The target was the sulfurtransferase TusA.

Target sequence: MATVTPDKTLDTSGLNCPLPVLKTKKALEELQPGQILEVISTDPGSKADIPAFCQRTGHELVEMVEEGGKYIYYIRKKG

Starting minibinder sequence: SRERARRVLEELLRYNREGLEKARRGEDSSREFEALSRLFFPAIKAFGLDGRFDEILDRFLDVVERAEEPAAVTYFAAFDVLIDFAEEAQ

Predicted structure:
């Protein structure tokens, strides 16, 4: 169970890399600094891709939850 | 290393060509797309493209978003963006 409350949810279930990352980038552009995006993915590759994206862009990966074949990421927009 | 980068580029080109051919014939190209997808971030690292990461993502997105309903050929065209950056870096 996640310990943070997201400001927006992006469901990328069924999409493969790099699509979850690309959609995450776009969704974060709609948020204000400090707001949290919840990203849902079914792609196991996202476990490498989402953290790499956050590291490169400066957004903070606050929490990651893995449950029932889903990988759920909580990303705080930098800034 | 240059040898690793060359091998990554060869795989990108092979899977992109094979996938595009299948897509054009209406055949299932999911395996080729998955292979390309797994190579995306390794390619960024192998070709030293970290400083151009946002540009590559924006260009990739541009190709995908121009199609109202992206077909398989659309995604292989988007991977040509990554391949172009990789070839330029060689």
């Amino acid at each position: 169970m996640a310990t943070v409350t997201p400001d927006k949810t992006l469901d990328t279930s069924g999409l493969n890399c790099p699509l979850p990352v690309l959609k995450t980038k776009k969704a974060l552009e709609e948020l204000q600094p400090g707001q949290i995006l919840e990203v849902i993915s079914t792609d196991p590759g996202s476990k490498a891709d989402i953290p790499a994206f956050c590291q490169r862009t400066g957004h903070e990966l606050v929490e990651m939850v893995e449950e029932g074949g889903k990988y759920i990421y909580y990303i705080r927009k930098k800034g | 290393s240059r040898e690793r980068a060359r091998r990554v580029l060869e795989e990108l080109l092979r899977y992109n060509r094979e996938g595009l051919e299948k897509a054009r014939r209406g055949e299932d190209s999911s395996r080729e797309f998955e292979a390309l997808s797994r190579l995306f971030f390794p390619a960024i690292k192998a070709f030293g493209l970290d400083g151009r990461f946002d540009e590559i993502l924006d260009r990739f997105l541009d190709v995908v978003e121009r199609a109202e309903e992206p077909a398989a050929v659309t995604y292989f065209a988007a991977f040509d963006v990554l391949i172009d950056f990789a070839e330029e870096a060689q």

Every structure and outcome described here was predicted by computation rather than measured.

## Variant 1: Leu57Trp

The first mutation put tryptophan in place of Leu57, on the binder's third helix, which lay against Leu22, Lys25 and Phe53 of the target. The variant scored far below the starting design, which remained the parent sequence. No reliable binding arrangement emerged. The bulky indole ring probably could not fit a space that accommodated leucine.

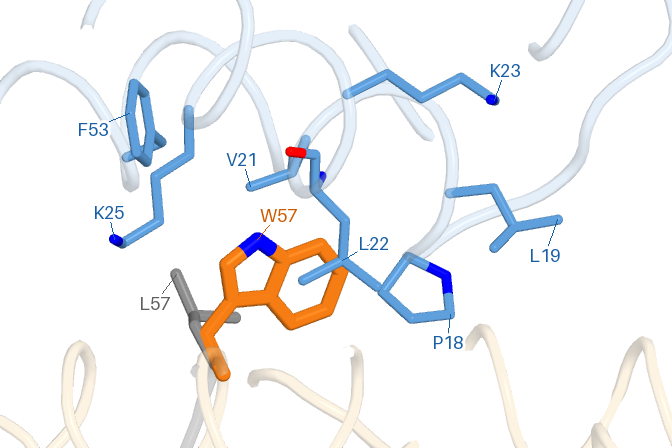
Leu57Trp laid onto the parent's pose, with the old side chain gray, the new one orange, and target residues including Leu22, Lys25 and Phe53 blue. Here and below, any dashes link polar atoms that lie close in one sampled model; the text goes by what most predictions agree on, which may be fewer bonds.

## Variant 2: Phe41Tyr

Phe41, on the binder's second helix, touched target Cys17, Val21 and Asp49, and changing it to tyrosine added a single hydroxyl. This scored below the parent sequence and was dropped. The binder's placement became uncertain, so contacts could not explain the result, although a hydroxyl can be costly to bury against a partly nonpolar surface.

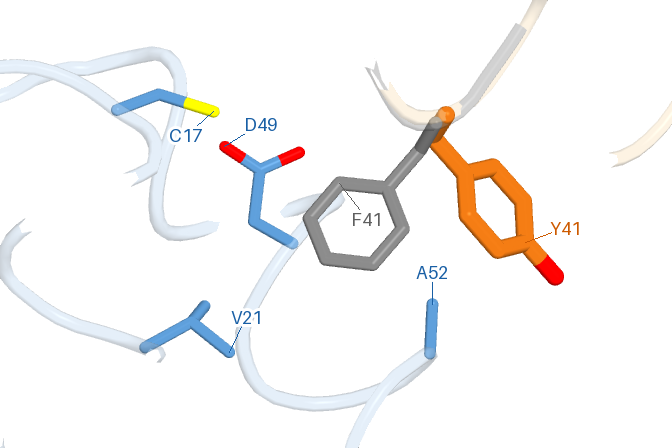
Phe41Tyr overlaid on the parent's pose, beside target Cys17, Val21, Asp49 and Ala52.

## Variant 3: Asp58His

Histidine replaced binder Asp58, a third-helix residue that formed a salt bridge with target Lys25 but also sat near the negative charge of target Glu29. The variant scored below the parent sequence, and its docking was unresolved. Giving up the attraction to the lysine may have cost more than was gained by easing the repulsion.

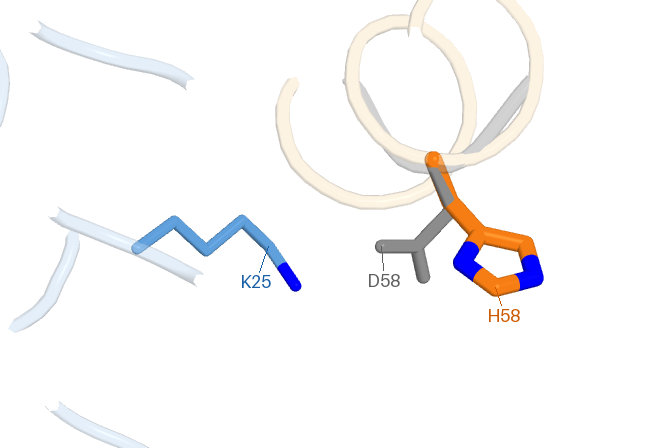
Asp58His superimposed on the parent's pose, with target Lys25.

## Variant 4: Phe33Ile

On the binder's second helix, Phe33 only grazed target Asn16, Cys17 and Leu19. With isoleucine there, the design scored above the parent sequence, and Phe33Ile was carried forward.

Ile33 rested against target Asn16. Binder Phe40 now reached target Cys17, binder Phe60 met target Leu19, and binder Tyr75 met target Asn16. Some contacts disappeared, including the hydrogen bond from binder Ser37 to the backbone of target Cys17. The smaller side chain may have let the binder settle more snugly around the target's Asn16–Pro18 loop.

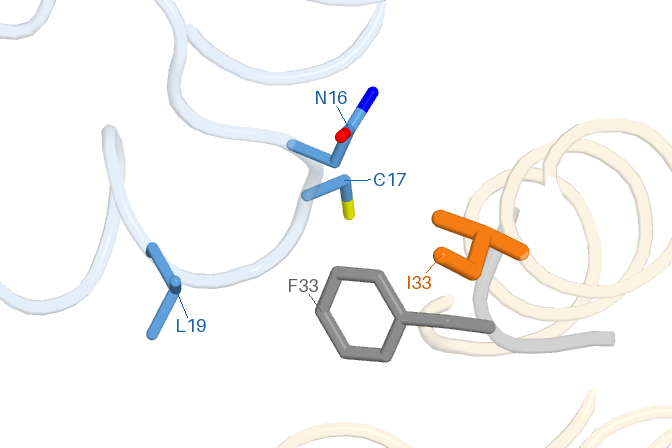
Phe33Ile beside target Asn16, Cys17 and Leu19.

## Variant 5: Ser37Phe

Binder Ser37, one turn further along the second helix, sat against target Cys17 and was changed to phenylalanine. The result scored far below the parent sequence, and no dependable complex was predicted. Serine is very small, and a ring in its place likely collided with the target loop.

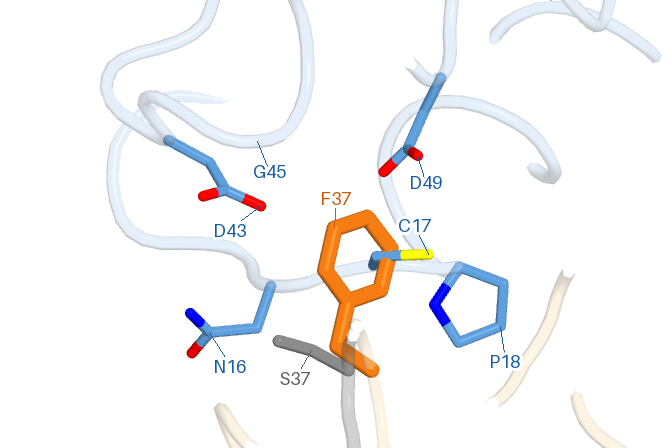
Ser37Phe laid onto the parent's pose, near target Asn16, Cys17, Pro18 and Asp49.

## Variant 6: Phe40Ile

Isoleucine was substituted for binder Phe40, whose ring extended from the second helix to target Cys17 and Pro18. This variant scored below the parent sequence. Ile40 kept only the proline contact, and the binder shifted: its Ile33 left target Asn16, and its Phe41 left target Cys17 and Asp49. A shorter, branched side chain apparently could not hold the loop as the flat ring had.

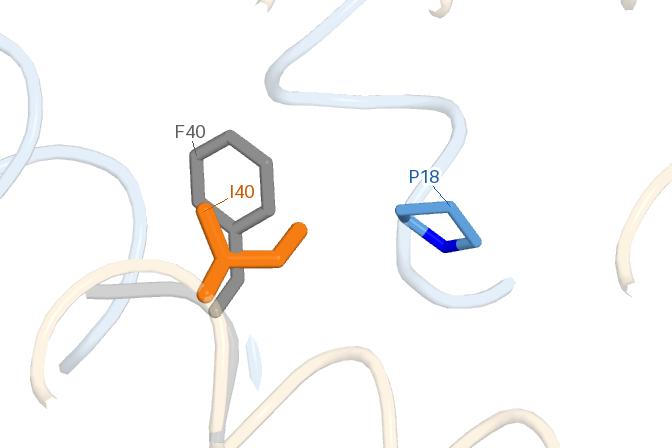
Phe40Ile with target Pro18, the old binder laid onto the new pose.

## Variant 7: Phe40Glu

The same binder ring, lying on target Cys17 and Pro18, was next exchanged for glutamate. The design scored far below the parent sequence and could not be placed on the target with confidence. A carboxylate gives up favorable interactions with water when buried, and this patch presumably offered little in return.

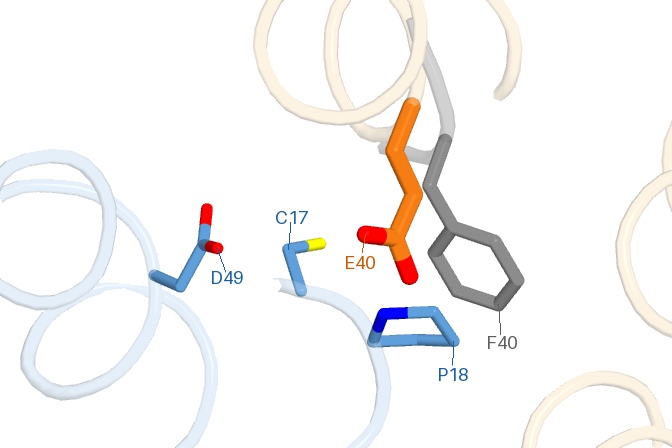
Phe40Glu near target Cys17, Pro18 and Asp49.

## Variant 8: Tyr75Gly

Tyr75, on the binder's fourth helix, touched target Asn16 and hydrogen-bonded to the backbone of target Cys17. Mutation to glycine gave a design that scored below the parent sequence.

Gly75 made no lasting contact. Binder Ile33 also lost target Asn16 and binder Phe60 lost target Leu19, although the Phe53 residues of the two chains came together. The tyrosine seemed to help anchor the loop, and glycine may also have loosened the helix.

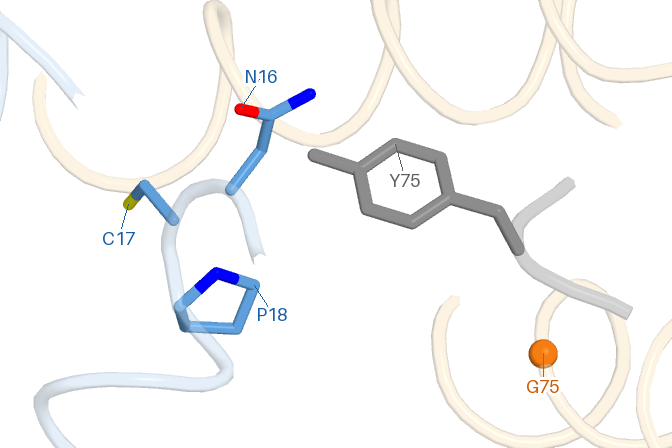
Tyr75Gly opposite target Asn16, Cys17 and Pro18.

## Variant 9: Val81Asp

Aspartate replaced Val81, a residue of the binder's fourth helix with no persistent contact to the target. The variant scored about level with the parent sequence and was not kept. Asp81 likewise stayed out of the interface, which probably explained why a new charge mattered so little.

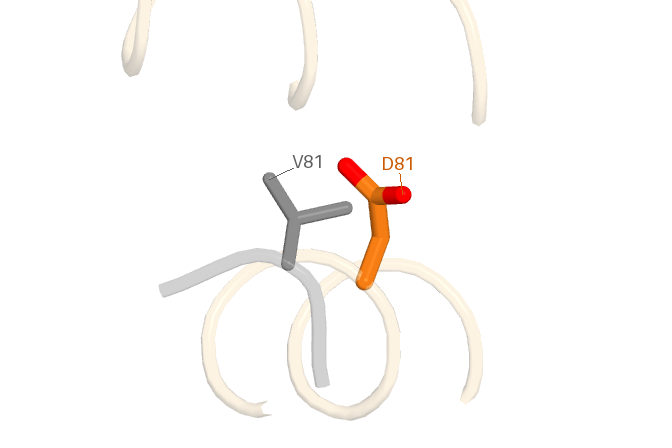
Val81Asp, with no target residue near enough to be drawn.

## Variant 10: Leu61Met

Binder Leu61, on the third helix, leaned on target Leu22 and Lys26 and was changed to methionine. The two designs scored about the same, so leucine stayed.

Met61 touched the same partners. Elsewhere, binder Phe53 and Leu57 gained contacts with the target's helices, while binder Phe60 lost target Leu19 and binder Tyr75 lost target Asn16. The two similarly sized nonpolar side chains appeared interchangeable here.

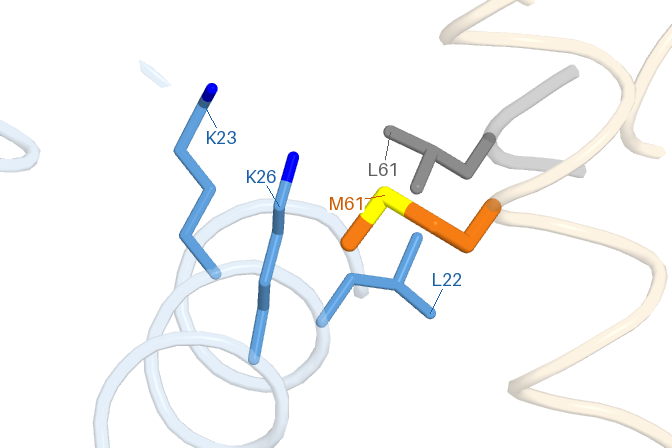
Leu61Met beside target Leu22, Lys23 and Lys26.

## Variant 11: Ser37Leu

Leucine took the place of binder Ser37, the second-helix neighbor of target Cys17. This scored far below the parent sequence, with no convincing binding mode. Since an aliphatic and an aromatic replacement had both fared badly, lack of room was the simplest inference, although both also removed a polar hydroxyl.

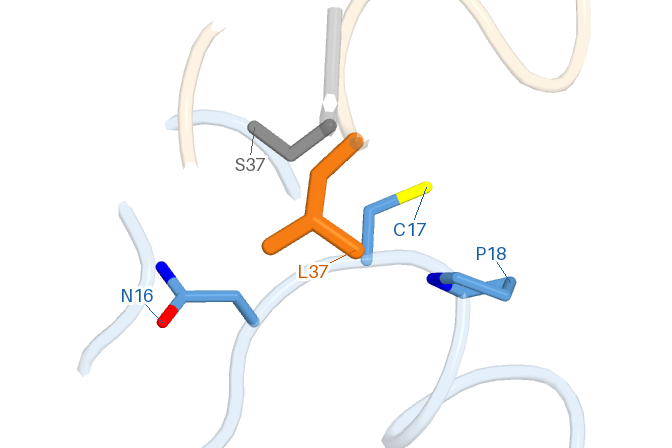
Ser37Leu overlaid on the parent's pose, with target Asn16, Cys17 and Pro18.

## Variant 12: Lys45Asp

Lys45, on the binder's second helix, had no regular partner on the target, and mutation to aspartate reversed its charge. The variant scored above the parent sequence and replaced it, now carrying both Phe33Ile and Lys45Asp.

Asp45 made no steady contact in this model either. However, binder Phe41 gained target Ala52 and Arg56, and the two Phe53 rings met, while binder Phe60 lost target Leu19. One plausible reason was electrostatic: trading a positive charge for a negative one could ease the approach to target Arg56.

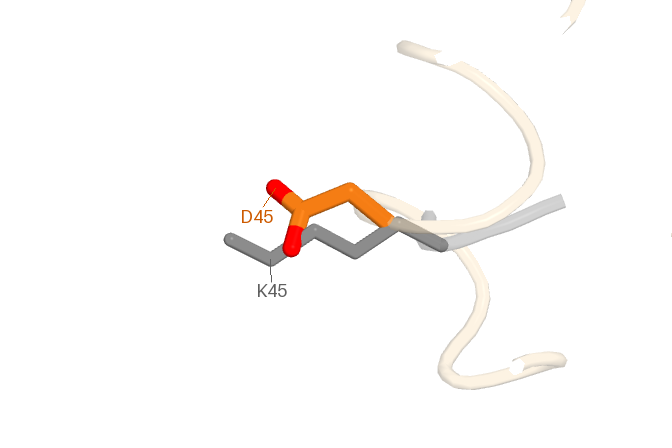
Lys45Asp, with no target residue close enough to appear.

## Variant 13: Phe40Asp

Binder Phe40 still covered target Cys17 and Pro18 when it was changed to aspartate. The design scored far below the parent sequence, and the prediction gave no trustworthy arrangement. As with glutamate, the likely cause was the loss of a broad nonpolar surface together with the cost of burying a charge.

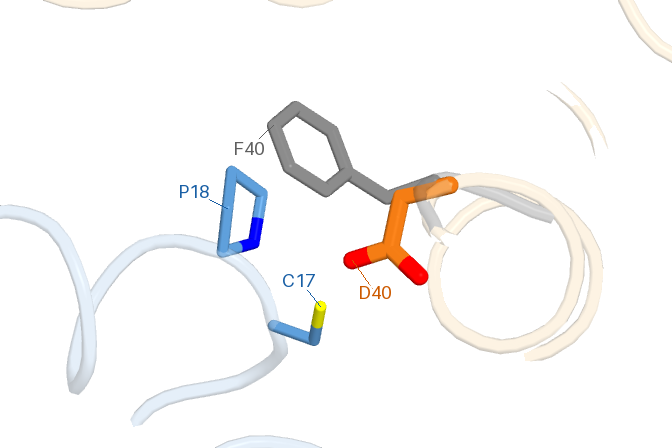
Phe40Asp superimposed on the parent's pose, beside target Cys17 and Pro18.

## Variant 14: Phe41Tyr in a new background

Tyrosine was tried again at binder Phe41, which by now contacted target Cys17, Val21, Asp49, Ala52 and Arg56. It scored below the parent sequence. Tyr41 retained target Cys17, Asp49 and Arg56 but lost Val21 and Ala52, and the two Phe53 rings separated. The hydroxyl had now been unfavorable in two backgrounds, perhaps because it kept the ring from seating against nonpolar neighbors.

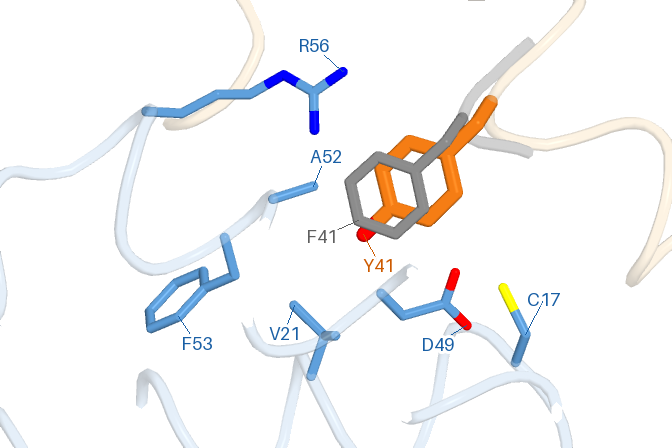
Phe41Tyr among target Cys17, Val21, Asp49, Ala52, Phe53 and Arg56.

## Variant 15: Phe41Arg

Arginine next replaced binder Phe41, whose partners included both the acidic Asp49 and the basic Arg56 of the target. This variant scored far below the parent sequence.

Arg41 kept none of the ring's packing and brought its positive charge close to target Arg56. Binder Asp54 and Leu57 both lost target Lys25, and the Phe53 pair parted. Charge repulsion probably compounded the loss of the ring.

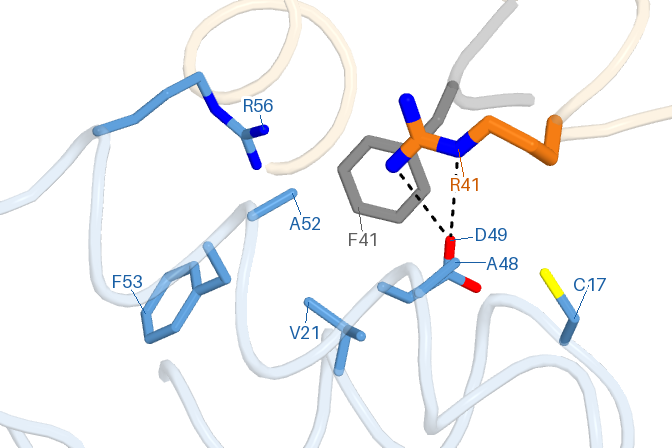
Phe41Arg with target residues including Cys17, Val21, Asp49 and Arg56.

## Variant 16: Phe41Trp

Binder Phe41, which spanned target Cys17, Val21 and the Asp49–Arg56 stretch, was enlarged to tryptophan. The result scored below the parent sequence. Trp41 hydrogen-bonded to target Asp49 and kept Ala52 and Arg56, but it lost Cys17 and Val21. Binder Leu57 also left target Val21. The new hydrogen bond apparently did not repay a poorer fit.

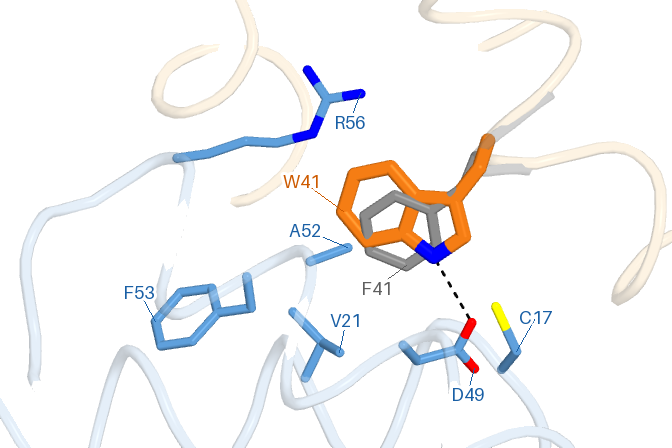
Phe41Trp near target Cys17, Val21, Asp49, Ala52 and Arg56.

## Variant 17: Phe60Met

Methionine was substituted for Phe60, on the binder's third helix, which pressed against target Pro18 and Leu22. The design scored far above the parent sequence, and Phe60Met joined the two mutations already kept.

Met60 touched the same two residues. Binder Tyr75 gained target Pro18, while binder Phe41 and Leu57 lost target Val21. These contacts alone did not explain so large a gain. A slender, flexible side chain may have followed the surface around the proline better than a rigid ring.

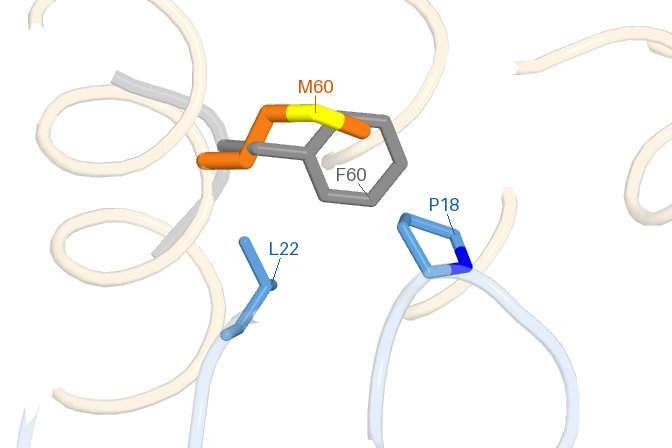
Phe60Met beside target Pro18 and Leu22.

## Variant 18: Phe40Trp

Tryptophan replaced binder Phe40 over target Cys17 and Pro18. The variant scored below the parent sequence and was set aside.

Trp40 kept both partners, reached target Val21 and hydrogen-bonded to target Asp49. Around it the interface rearranged: binder Phe41 left target Cys17, and binder Tyr75 moved its hydrogen bond from the backbone of target Cys17 to that of Asn16. The larger ring may have gained its contacts at its neighbors' expense.

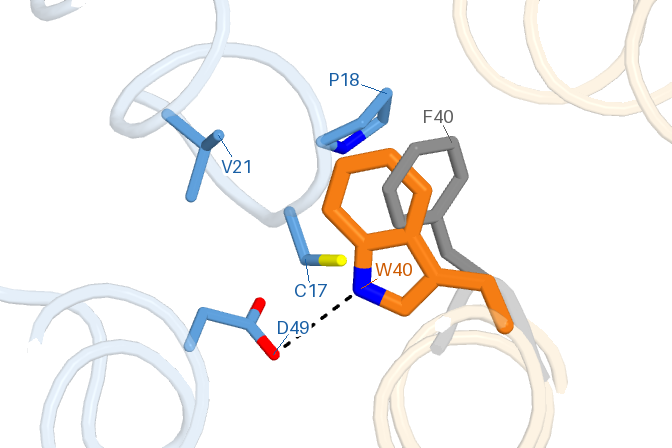
Phe40Trp with target Cys17, Pro18, Val21 and Asp49.

## What TusA wants from a binder

The best design overall was variant 17, which combined Phe33Ile, Lys45Asp and Phe60Met. It scored far above the starting design, and its interface was predicted with confidence.

Final sequence: SRERARRVLEELLRYNREGLEKARRGEDSSREIEALSRLFFPAIDAFGLDGRFDEILDRMLDVVERAEEPAAVTYFAAFDVLIDFAEEAQ

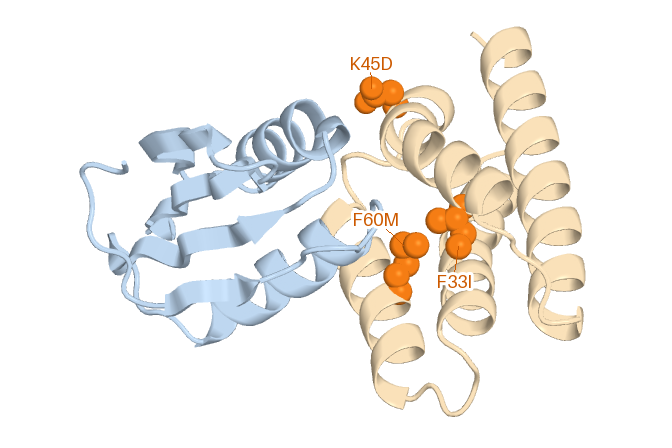
The whole final complex, with the target pale blue, the binder pale orange, and the side chains that differ from the start as orange spheres.

The predictions favored a close, largely nonpolar fit around the target's Asn16–Pro18 loop. On the binder, this meant isoleucine at 33, a small serine at 37, phenylalanine at 40, flexible methionine at 60, and a tyrosine at 75 that hydrogen-bonded to the loop's backbone. Binder Phe79 also touched target Pro18 but was never varied.

Against the target's helices, the models preferred phenylalanine at binder position 41 and leucine over tryptophan at 57, and accepted leucine or methionine at 61. Binder Phe53, also unvaried, added packing there. Acidic binder residues complemented the target's positive charges: in the final model, Asp45 and Asp50 formed salt bridges with target Arg56, Asp58 with target Lys25, and Glu65 with target Lys26.

For predicted binding, the binder changes to avoid were added bulk at 37 or 57, charge at 40 or 41, histidine in place of the acid at 58, and removal of the side chain at 75. At 40 and 41, the predictions favored phenylalanine over every replacement tried, even larger rings that made new hydrogen bonds.